Design review of a minibinder against bacterial thiosulfate sulfurtransferase

The starting design was a 68-residue minibinder with a very acidic N-terminal stretch followed by helices rich in leucine and arginine. It had no reliable placement on its target, a bacterial thiosulfate sulfurtransferase. All structures and binding effects described here were computed, not measured.

Target sequence: MSRERDVITAEQLLARFEAGEPPILLDIRFSPRGPDLRPQYEAGHIPGARFVDLAGQLAGEGGGTAGRRPLPDPADLQETLRSLGIDDDSEVVVYDDNSGLSAGRGWWVLTWAGLEHVRLLDGGYAAWLAAGGGVSAEEPPPATRGTVSVRPGALPVLDADGAAGLPDEGVLLDARGESAYLGGPREPGAAPTGHIPGALEAGTRANLDERGLLRPEPELRERFASLGVAAGTKVGAYCGGGVAAAHEVLVLRTLGIEASLFVGSWSAWSADPSRPVATGSRP

Starting design: VSNDDDWDDGDFDDEDDEWDDEDWLLRRLRILMLLLRRLMENPGADEWLIRRVKRRLRKLLREYEQAQ

Predicted starting complex, target first:
Amino acid sequence: MSRERDVITAEQLLARFEAGEPPILLDIRFSPRGPDLRPQYEAGHIPGARFVDLAGQLAGEGGGTAGRRPLPDPADLQETLRSLGIDDDSEVVVYDDNSGLSAGRGWWVLTWAGLEHVRLLDGGYAAWLAAGGGVSAEEPPPATRGTVSVRPGALPVLDADGAAGLPDEGVLLDARGESAYLGGPREPGAAPTGHIPGALEAGTRANLDERGLLRPEPELRERFASLGVAAGTKVGAYCGGGVAAAHEVLVLRTLGIEASLFVGSWSAWSADPSRPVATGSRP
Amino acid sequence: VSNDDDWDDGDFDDEDDEWDDEDWLLRRLRILMLLLRRLMENPGADEWLIRRVKRRLRKLLREYEQAQ
């Protein structure tokens, strides 16, 4: 089934532990402002999980029109994945403490790198705890070094020109919250606020229920259909820094809809003064 | 001096995103409270770990209160 390719439930993960066959687990807790959330991982994590620093390991150096969280250098990513004990055929589960919004970037980057068995934990660490999952505060011993060969390009990307043109031939989704989409009055000299002209508001958290679990597939299909998105539609997604939109790409993929990620997102778009900005509820 | 005055100040792309608001702090508080409950219910739980979780919970509560 399509959803089970990319998503694992807390109950399914528990069953893997009970069978003595847990996957490689990556804890990808992230705060855009920093500091790094390693102390939260140290306070408790899924047994055997290794912490991944999203900004340092799942992103390259940001700035300007590259955006805040560009993709990592493939050679650096390969080194990181090998240090985590990852081989080409490894099963990897990614999770966070924010309903998958940062772990979704982990899923995206690893899948883009050519890994075929990467799944997001539905509901993240909170769902694991609620299901009665175990807790560890011990960092696992260093992994036996893995052998993965990173081959980037397994997921589609957009650059800013591609994002600008996409509303003419498909649908560009803004995966941020509605307040970010609408924009508003800013102090003189402040950075532009608003959205990419033609983009539709499609905040990725609305794909989740109050517990941070993915909504049922029929509800998600209805939501995206209301935005003009169906199988075969050309779809792109962006957010602020290319992190939360990766979660939206994952959600669409569980519905059989391929979406391109504009990795530079709003941070790249708004850094270029030649790019137009739309405000309010209109595309 | 702060990290936000040269490169990311005022132009932080997640300003109105779900990352940086009180809902984010509440979700983190909820997770620490769930974790603490699980540890307190386990008679074999490491008391040093319980103390670390309590310390982090208190720190996060202060951050939440200051954000009010």
């Amino acid at each position: 089934m399509s959803r089970e390719r990319d998503v694992i439930t807390a109950e399914q993960l528990l069953a893997r532990f009970e069978a003595g066959e847990p996957p490689i687990l990556l804890d990808i807790r992230f705060s855009p402002r920093g500091p790094d959330l390693r102390p939260q991982y140290e306070a408790g994590h899924i047994p055997g999980a290794r912490f991944v620093d999203l900004a340092g390991q799942l992103a390259g150096e940001g700035g300007g029109t590259a955006g805040r969280r560009p993709l990592p250098d493939p050679a650096d990513l390969q080194e990181t994945l090998r240090s985590l004990g990852i081989d080409d055929d490894s099963e990897v589960v990614v999770y966070d403490d924010n309903s998958g919004l940062s772990a979704g970037r982990g899923w995206w980057v690893l899948t883009w790198a050519g890994l075929e068995h990467v799944r997001l934990l539905d509901g993240g660490y909170a769902a694991w705890l609620a299901a009665g999952g175990g807790v560890s505060a011990e960092e696992p011993p260093p992994a036996t070094r893995g052998t993965v060969s990173v081959r980037p390009g397994a997921l589609p990307v957009l650059d800013a020109d591609g994002a600008a043109g996409l509303p003419d031939e498909g649908v560009l989704l803004d995966a941020r919250g509605e307040s970010a989409y609408l924009g508003g009055p800013r102090e003189p000299g402040a950075a532009p606020t608003g959205h990419i002209p033609g983009a539709l508001e499609a905040g990725t958290r609305a794909n989740l229920d109050e517990r941070g679990l993915l909504r049922p597939e029929p509800e998600l299909r209805e939501r995206f259909a209301s935005l003009g998105v169906a199988a075969g539609t050309k779809v792109g997604a962006y957010c602020g820094g290319g992190v939360a939109a990766a979660h939206e790409v994952l959600v669409l993929r569980t519905l059989g809809i391929e979406a391109s990620l504009f990795v530079g997102s709003w941070s790249a778009w708004s850094a270029d003064p030649s790019r137009p900005v739309a405000t309010g509820s209109r595309p | 001096v702060s990290n936000d005055d040269d490169w990311d100040d005022g132009d932080f792309d997640d300003e109105d995103d779900e990352w940086d608001d009180e809902d984010w702090l509440l979700r983190r508080l909820r997770i620490l409270m769930l974790l603490l409950r699980r540890l307190m219910e386990n008679p074999g739980a490491d008391e040093w770990l319980i103390r670390r979780v309590k310390r982090r919970l208190r720190k996060l509560l202060r951050e939440y209160e200051q954000a009010q």

Mutations always refer to the binder. Each variant was made from the current lead, initially the starting design, and compared with it.

The variant p.Asp13Asn ranked about level with the start and was not kept. Removing this loop charge left the binder's placement unresolved.

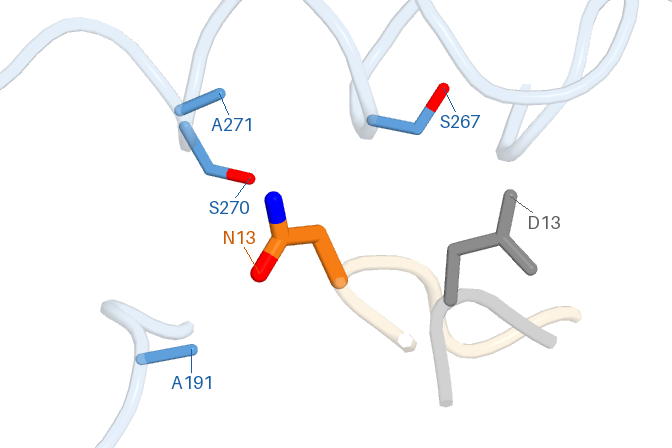
The p.Asp13Asn site, with the old binder laid onto the new pose, the old side chain gray, the new one orange, and target Ala191, Ser267, Ser270 and Ala271 blue. These views use one predicted model apiece and draw its polar contacts as dashes; the text counts only contacts that most of the models share.

The pair p.Asp11Ile/p.Trp24Gln made no appreciable difference and was dropped. A loop acid became hydrophobic and a helix 2 aromatic became polar, but no dependable pose emerged.

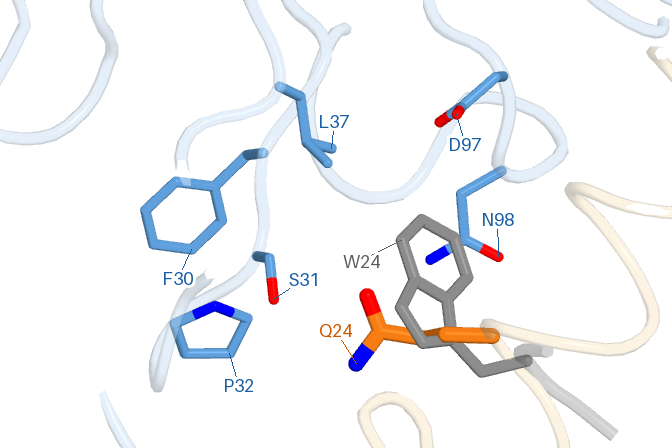
The p.Trp24Gln site with target Phe30, Pro32, Asp97 and Asn98.

With p.Arg27Trp/p.Arg28Leu, the design ranked worse. Hydrophobic side chains replaced neighboring positive charges on helix 2, but with neither design placed reliably, contacts could not explain the decline.

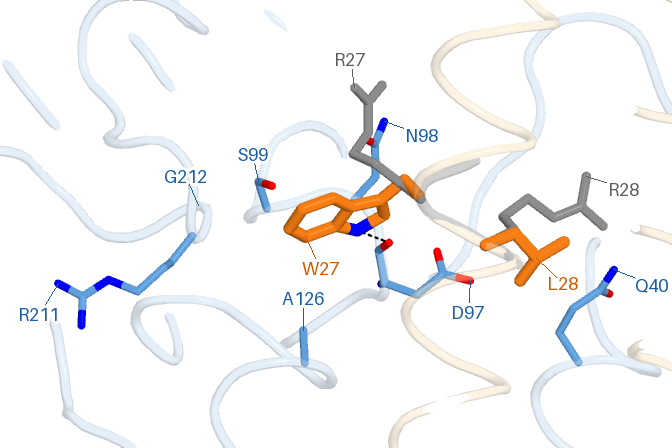
The p.Arg27Trp/p.Arg28Leu sites with target Gln40, Asp97, Asn98 and Ser99.

The mutation p.Trp19Tyr left the ranking essentially unchanged. A smaller aromatic in the loop did not settle the pose, and tryptophan stayed.

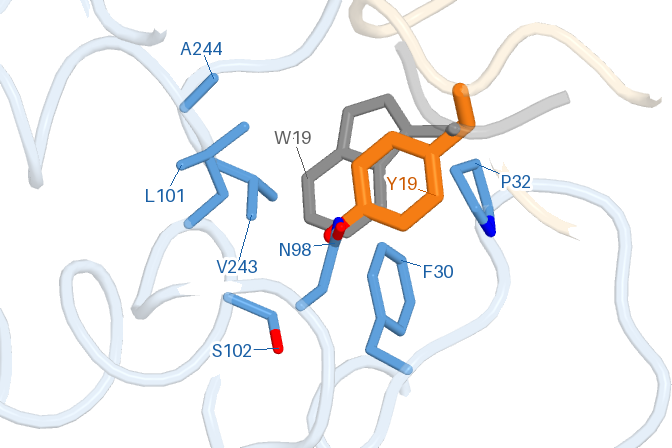
The p.Trp19Tyr site with target Phe30, Pro32, Leu101 and Val243.

The variant p.Asp14Ser was comparable by the score and was set aside. Trading this loop acid for a small hydroxyl side chain left the docking uncertain.

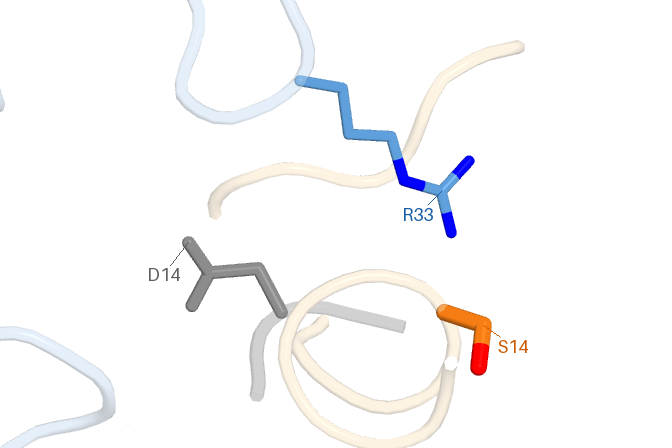
The p.Asp14Ser site with target Arg33, the old binder laid onto the new pose.

The mutation p.Leu34Tyr was inferior by the score, so the start remained the current lead. The larger, more polar ring may have suited this helix 2 position poorly, though there was no trustworthy pose to check.

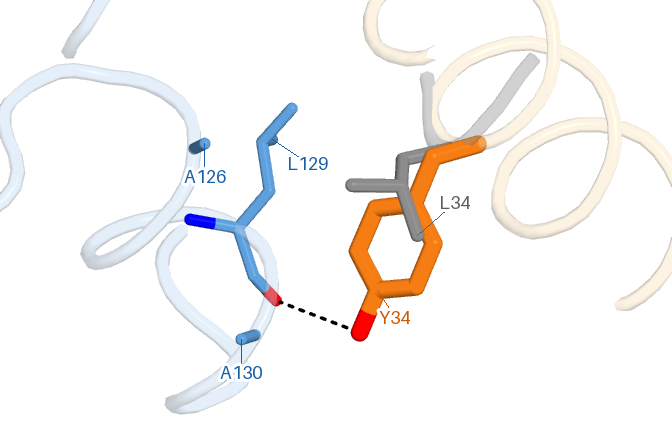
The p.Leu34Tyr site with target Ala126, Leu129 and Ala130.

The variant p.Arg52Gln ranked better and became the current lead. The binder now had a definable pose, yet its Gln52, on helix 3, made no persistent contact with the target. The benefit was presumably indirect, perhaps from less charge repulsion within a very basic helix.

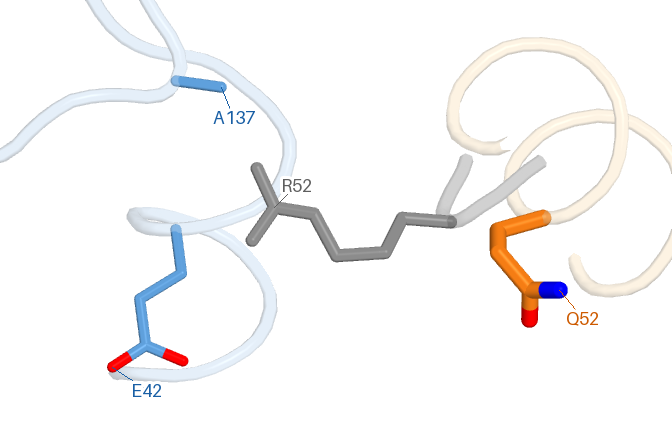
The p.Arg52Gln site with target Glu42 and Ala137.

The mutation p.Arg38Gln was predicted to destabilize the complex greatly and was rejected. On helix 2, binder Arg38 had rested against target Leu129 and Gly132 and hydrogen-bonded to the backbone of Gly132 and Gly133. With glutamine, the pose became uncertain again. The shorter, neutral side chain probably could not replace arginine's reach and hydrogen-bond donors at this target loop.

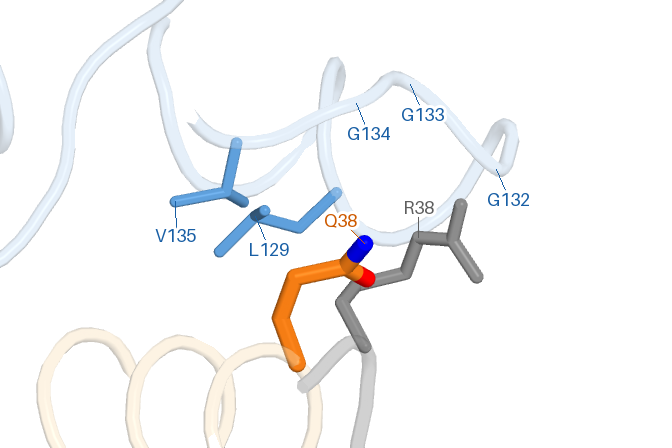
The p.Arg38Gln site with target Leu129, Gly132 and Gly133.

With p.Trp19Phe, the ranking was about the same, and the current lead stood. Binder Trp19 had lain against target Phe30, Pro32, Asn98, Leu101, Ser102 and Val243. Phenylalanine lost Asn98 and Val243 but kept the rest, while binder Leu49 picked up target Ala137. This largely hydrophobic patch apparently accepted either ring.

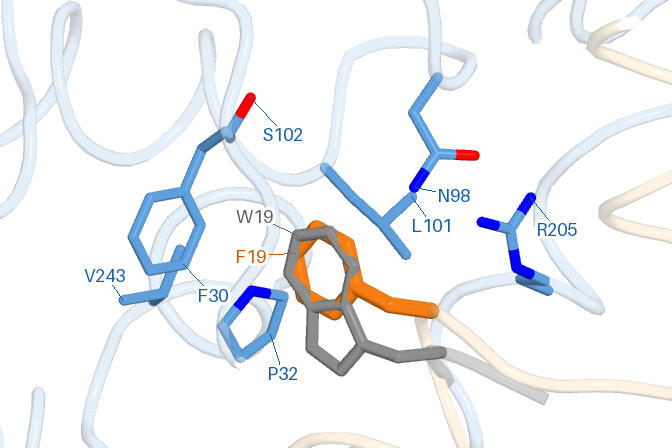
The p.Trp19Phe site with target Phe30, Pro32, Leu101 and Ser102.

The pair p.Asp16Gly/p.Arg28Gln was superior by the score and was carried forward. On helix 2, binder Arg28 had only grazed target Gln40 and Asp97, whereas Gln28 hydrogen-bonded to Asp97. In the loop, Asp16 had brushed target Arg33, Gly240 and Gly241, and Gly16 was similarly peripheral beside Arg33, Arg176 and Ala180. Binder Trp19 lost its contact with target Asn98. The new hydrogen bond or glycine's flexibility could have helped, but neither mutation was tested alone.

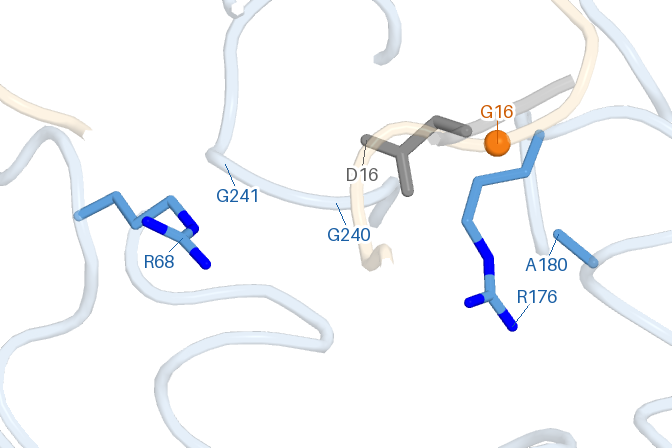
The p.Asp16Gly site with target Arg176, Ala180, Gly240 and Gly241.

The variant p.Trp7Pro/p.Glu15Ala ranked alongside the current lead and was not adopted. Position 7, in helix 1, had no lasting target contact either way. Binder Glu15 had leaned on target Pro32 and formed salt bridges with Arg68 and Arg69, while alanine merely skimmed Pro32 and Arg33. Binder Asp14 also lost its bridge to target Arg68. The contacts did not explain why these losses cost so little.

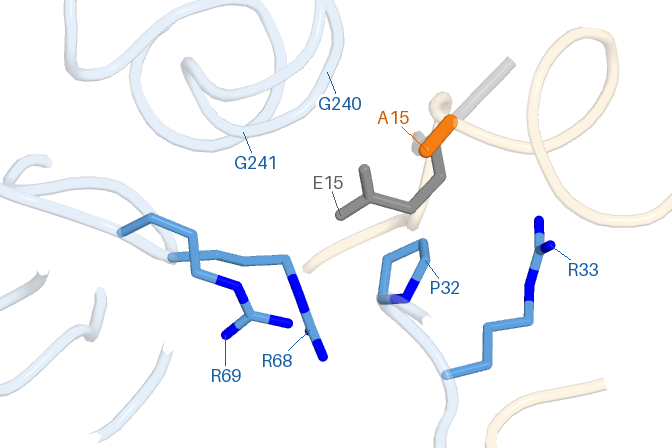
The p.Glu15Ala site with target Pro32, Arg33, Arg68 and Arg69.

The mutation p.Arg38Gln, applied to this newer lead, ranked worse. Arginine had made the same contacts with target Leu129, Gly132 and Gly133, and its replacement again left no reliable pose, supporting its role as an anchor.

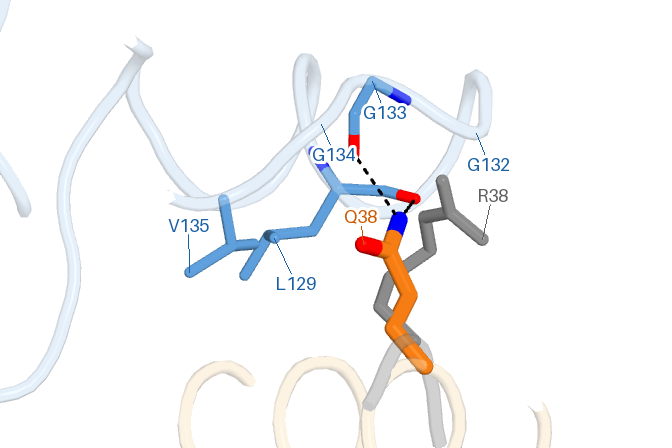
The p.Arg38Gln site with target Leu129 and Gly132 through Val135.

The variant p.Asp11Glu was roughly neutral by the score and was not retained. Binder Asp11 had scarcely reached target Ala191, and the longer glutamate lay against target Arg68. Meanwhile, binder Arg38 lost its packing with target Leu129, possibly offsetting any gain in the loop.

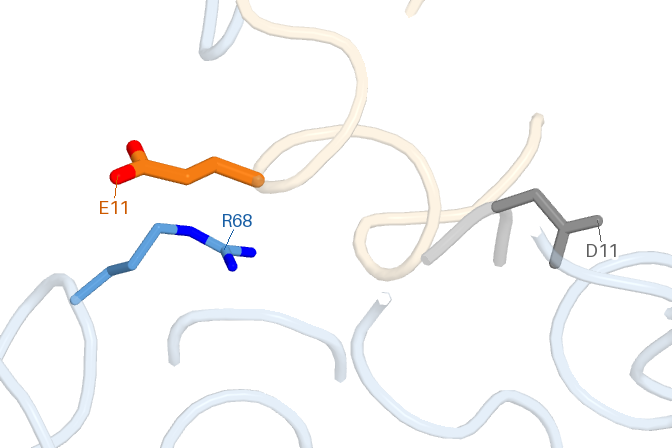
The p.Asp11Glu site with target Arg68, the old binder laid onto the new pose.

The mutation p.Arg27Asp was predicted to stabilize the complex and joined the current lead. Binder Arg27 had packed against and hydrogen-bonded to target Asn98, but sat close to the like charge of Arg205. Aspartate kept the packing, hydrogen-bonded to target Ser99 and formed a salt bridge with Arg205. Turning repulsion into attraction was the likely benefit, something the earlier tryptophan could not have offered through charge.

The pose also shifted. Binder Glu18 gained contact with target Gly240 and hydrogen bonds to the backbone of Gly241 and Ala244. Binder Asp13 and Asp14 lost their salt bridges to target Arg33 and Arg68, respectively, and binder Asp17 lost its bond to the backbone of target Ser179.

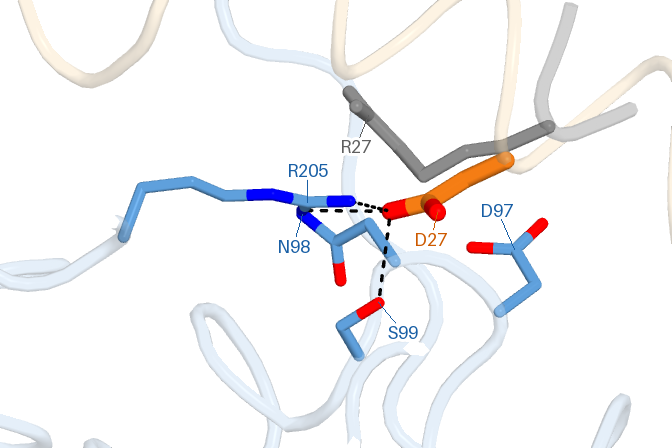
The p.Arg27Asp site with target Asp97, Asn98, Ser99 and Arg205.

With p.Asp8Thr/p.Arg30Lys, the ranking hardly moved, and neither mutation was kept. Threonine gave up the faint contacts of binder Asp8 with target Arg33 and Pro35. On helix 2, Arg30 had lain against target Ala126 and Arg211 and bonded to the backbone of Glu210. Lysine retained Ala126 and bonded to the Arg211 backbone instead, while binder Asp23 gained a salt bridge with target Arg205. Either long donor seemed adequate there.

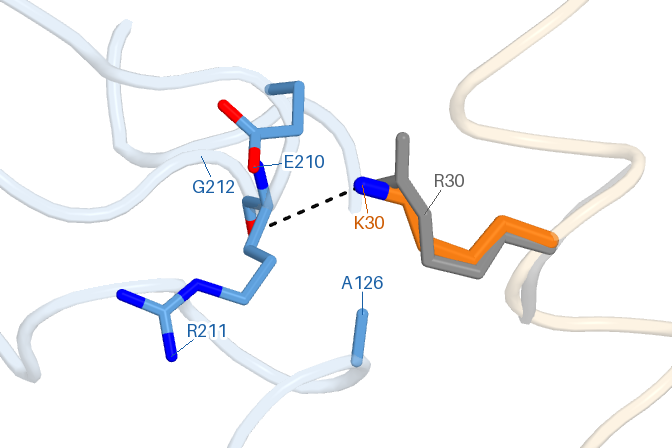
The p.Arg30Lys site with target Ala126, Glu210 and Arg211.

The pair p.Trp7Ala/p.Ile31Thr ranked better and was adopted. Binder Trp7 had by now come to rest on target Gln40, whereas alanine had no steady partner. On helix 2, Ile31 had touched target Asp97, Tyr125 and Ala126, and threonine kept only Tyr125. Elsewhere, binder Glu18 gained target Pro32, binder Gln28 recovered its hydrogen bond to target Asp97, and binder Arg38 gained packing with target Leu129. Binder Trp19 lost target Ala244, and binder Glu63 lost a salt bridge to target Arg33. Smaller side chains may have let helix 2 seat better, though their separate effects were unknown.

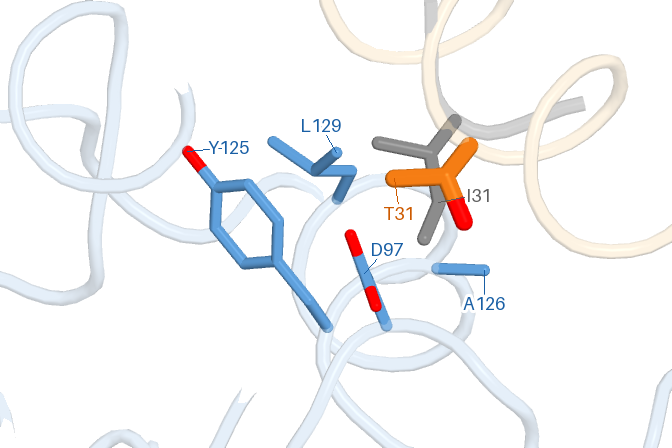
The p.Ile31Thr site with target Asp97, Tyr125 and Ala126.

That variant was the best overall, carrying p.Trp7Ala/p.Asp16Gly/p.Arg27Asp/p.Arg28Gln/p.Ile31Thr/p.Arg52Gln. It ranked far better than the start and had a confidently predicted interface.

Final design: VSNDDDADDGDFDDEGDEWDDEDWLLDQLRTLMLLLRRLMENPGADEWLIRQVKRRLRKLLREYEQAQ

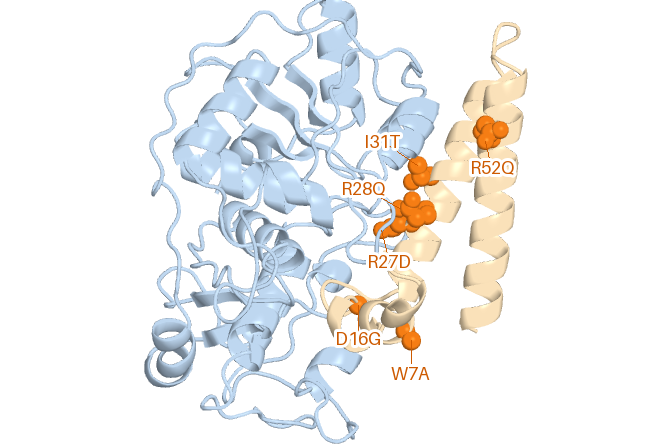
The whole final complex, with the target pale blue, the binder pale orange and side chains that differ from the start as orange spheres.

The predictions favored an interface carried by binder helix 2 and the loop before it. On the helix, the best-supported choices were arginine at 38, for the backbone of target Gly132 and Gly133, and aspartate at 27, facing target Arg205 and Ser99. Arginine or lysine served at 30, and binder Leu34 and Leu35 covered the hydrophobic surface around target Leu129. Binder Gln28 and Thr31, facing target Asp97 and Tyr125, were favored only as parts of paired mutations.

In the loop, the models favored an aromatic at 19 against target Phe30, Pro32 and Leu101. Acids at 17 and 18 met target Arg68, Arg176 and the backbone around Gly241, though neither was varied. Away from the interface, glutamine was preferred to arginine at 52. The predictions argued against glutamine at 38, a positive charge at 27 and, on weaker evidence from uncertain poses, tyrosine at 34 or paired bulky hydrophobics at 27 and 28.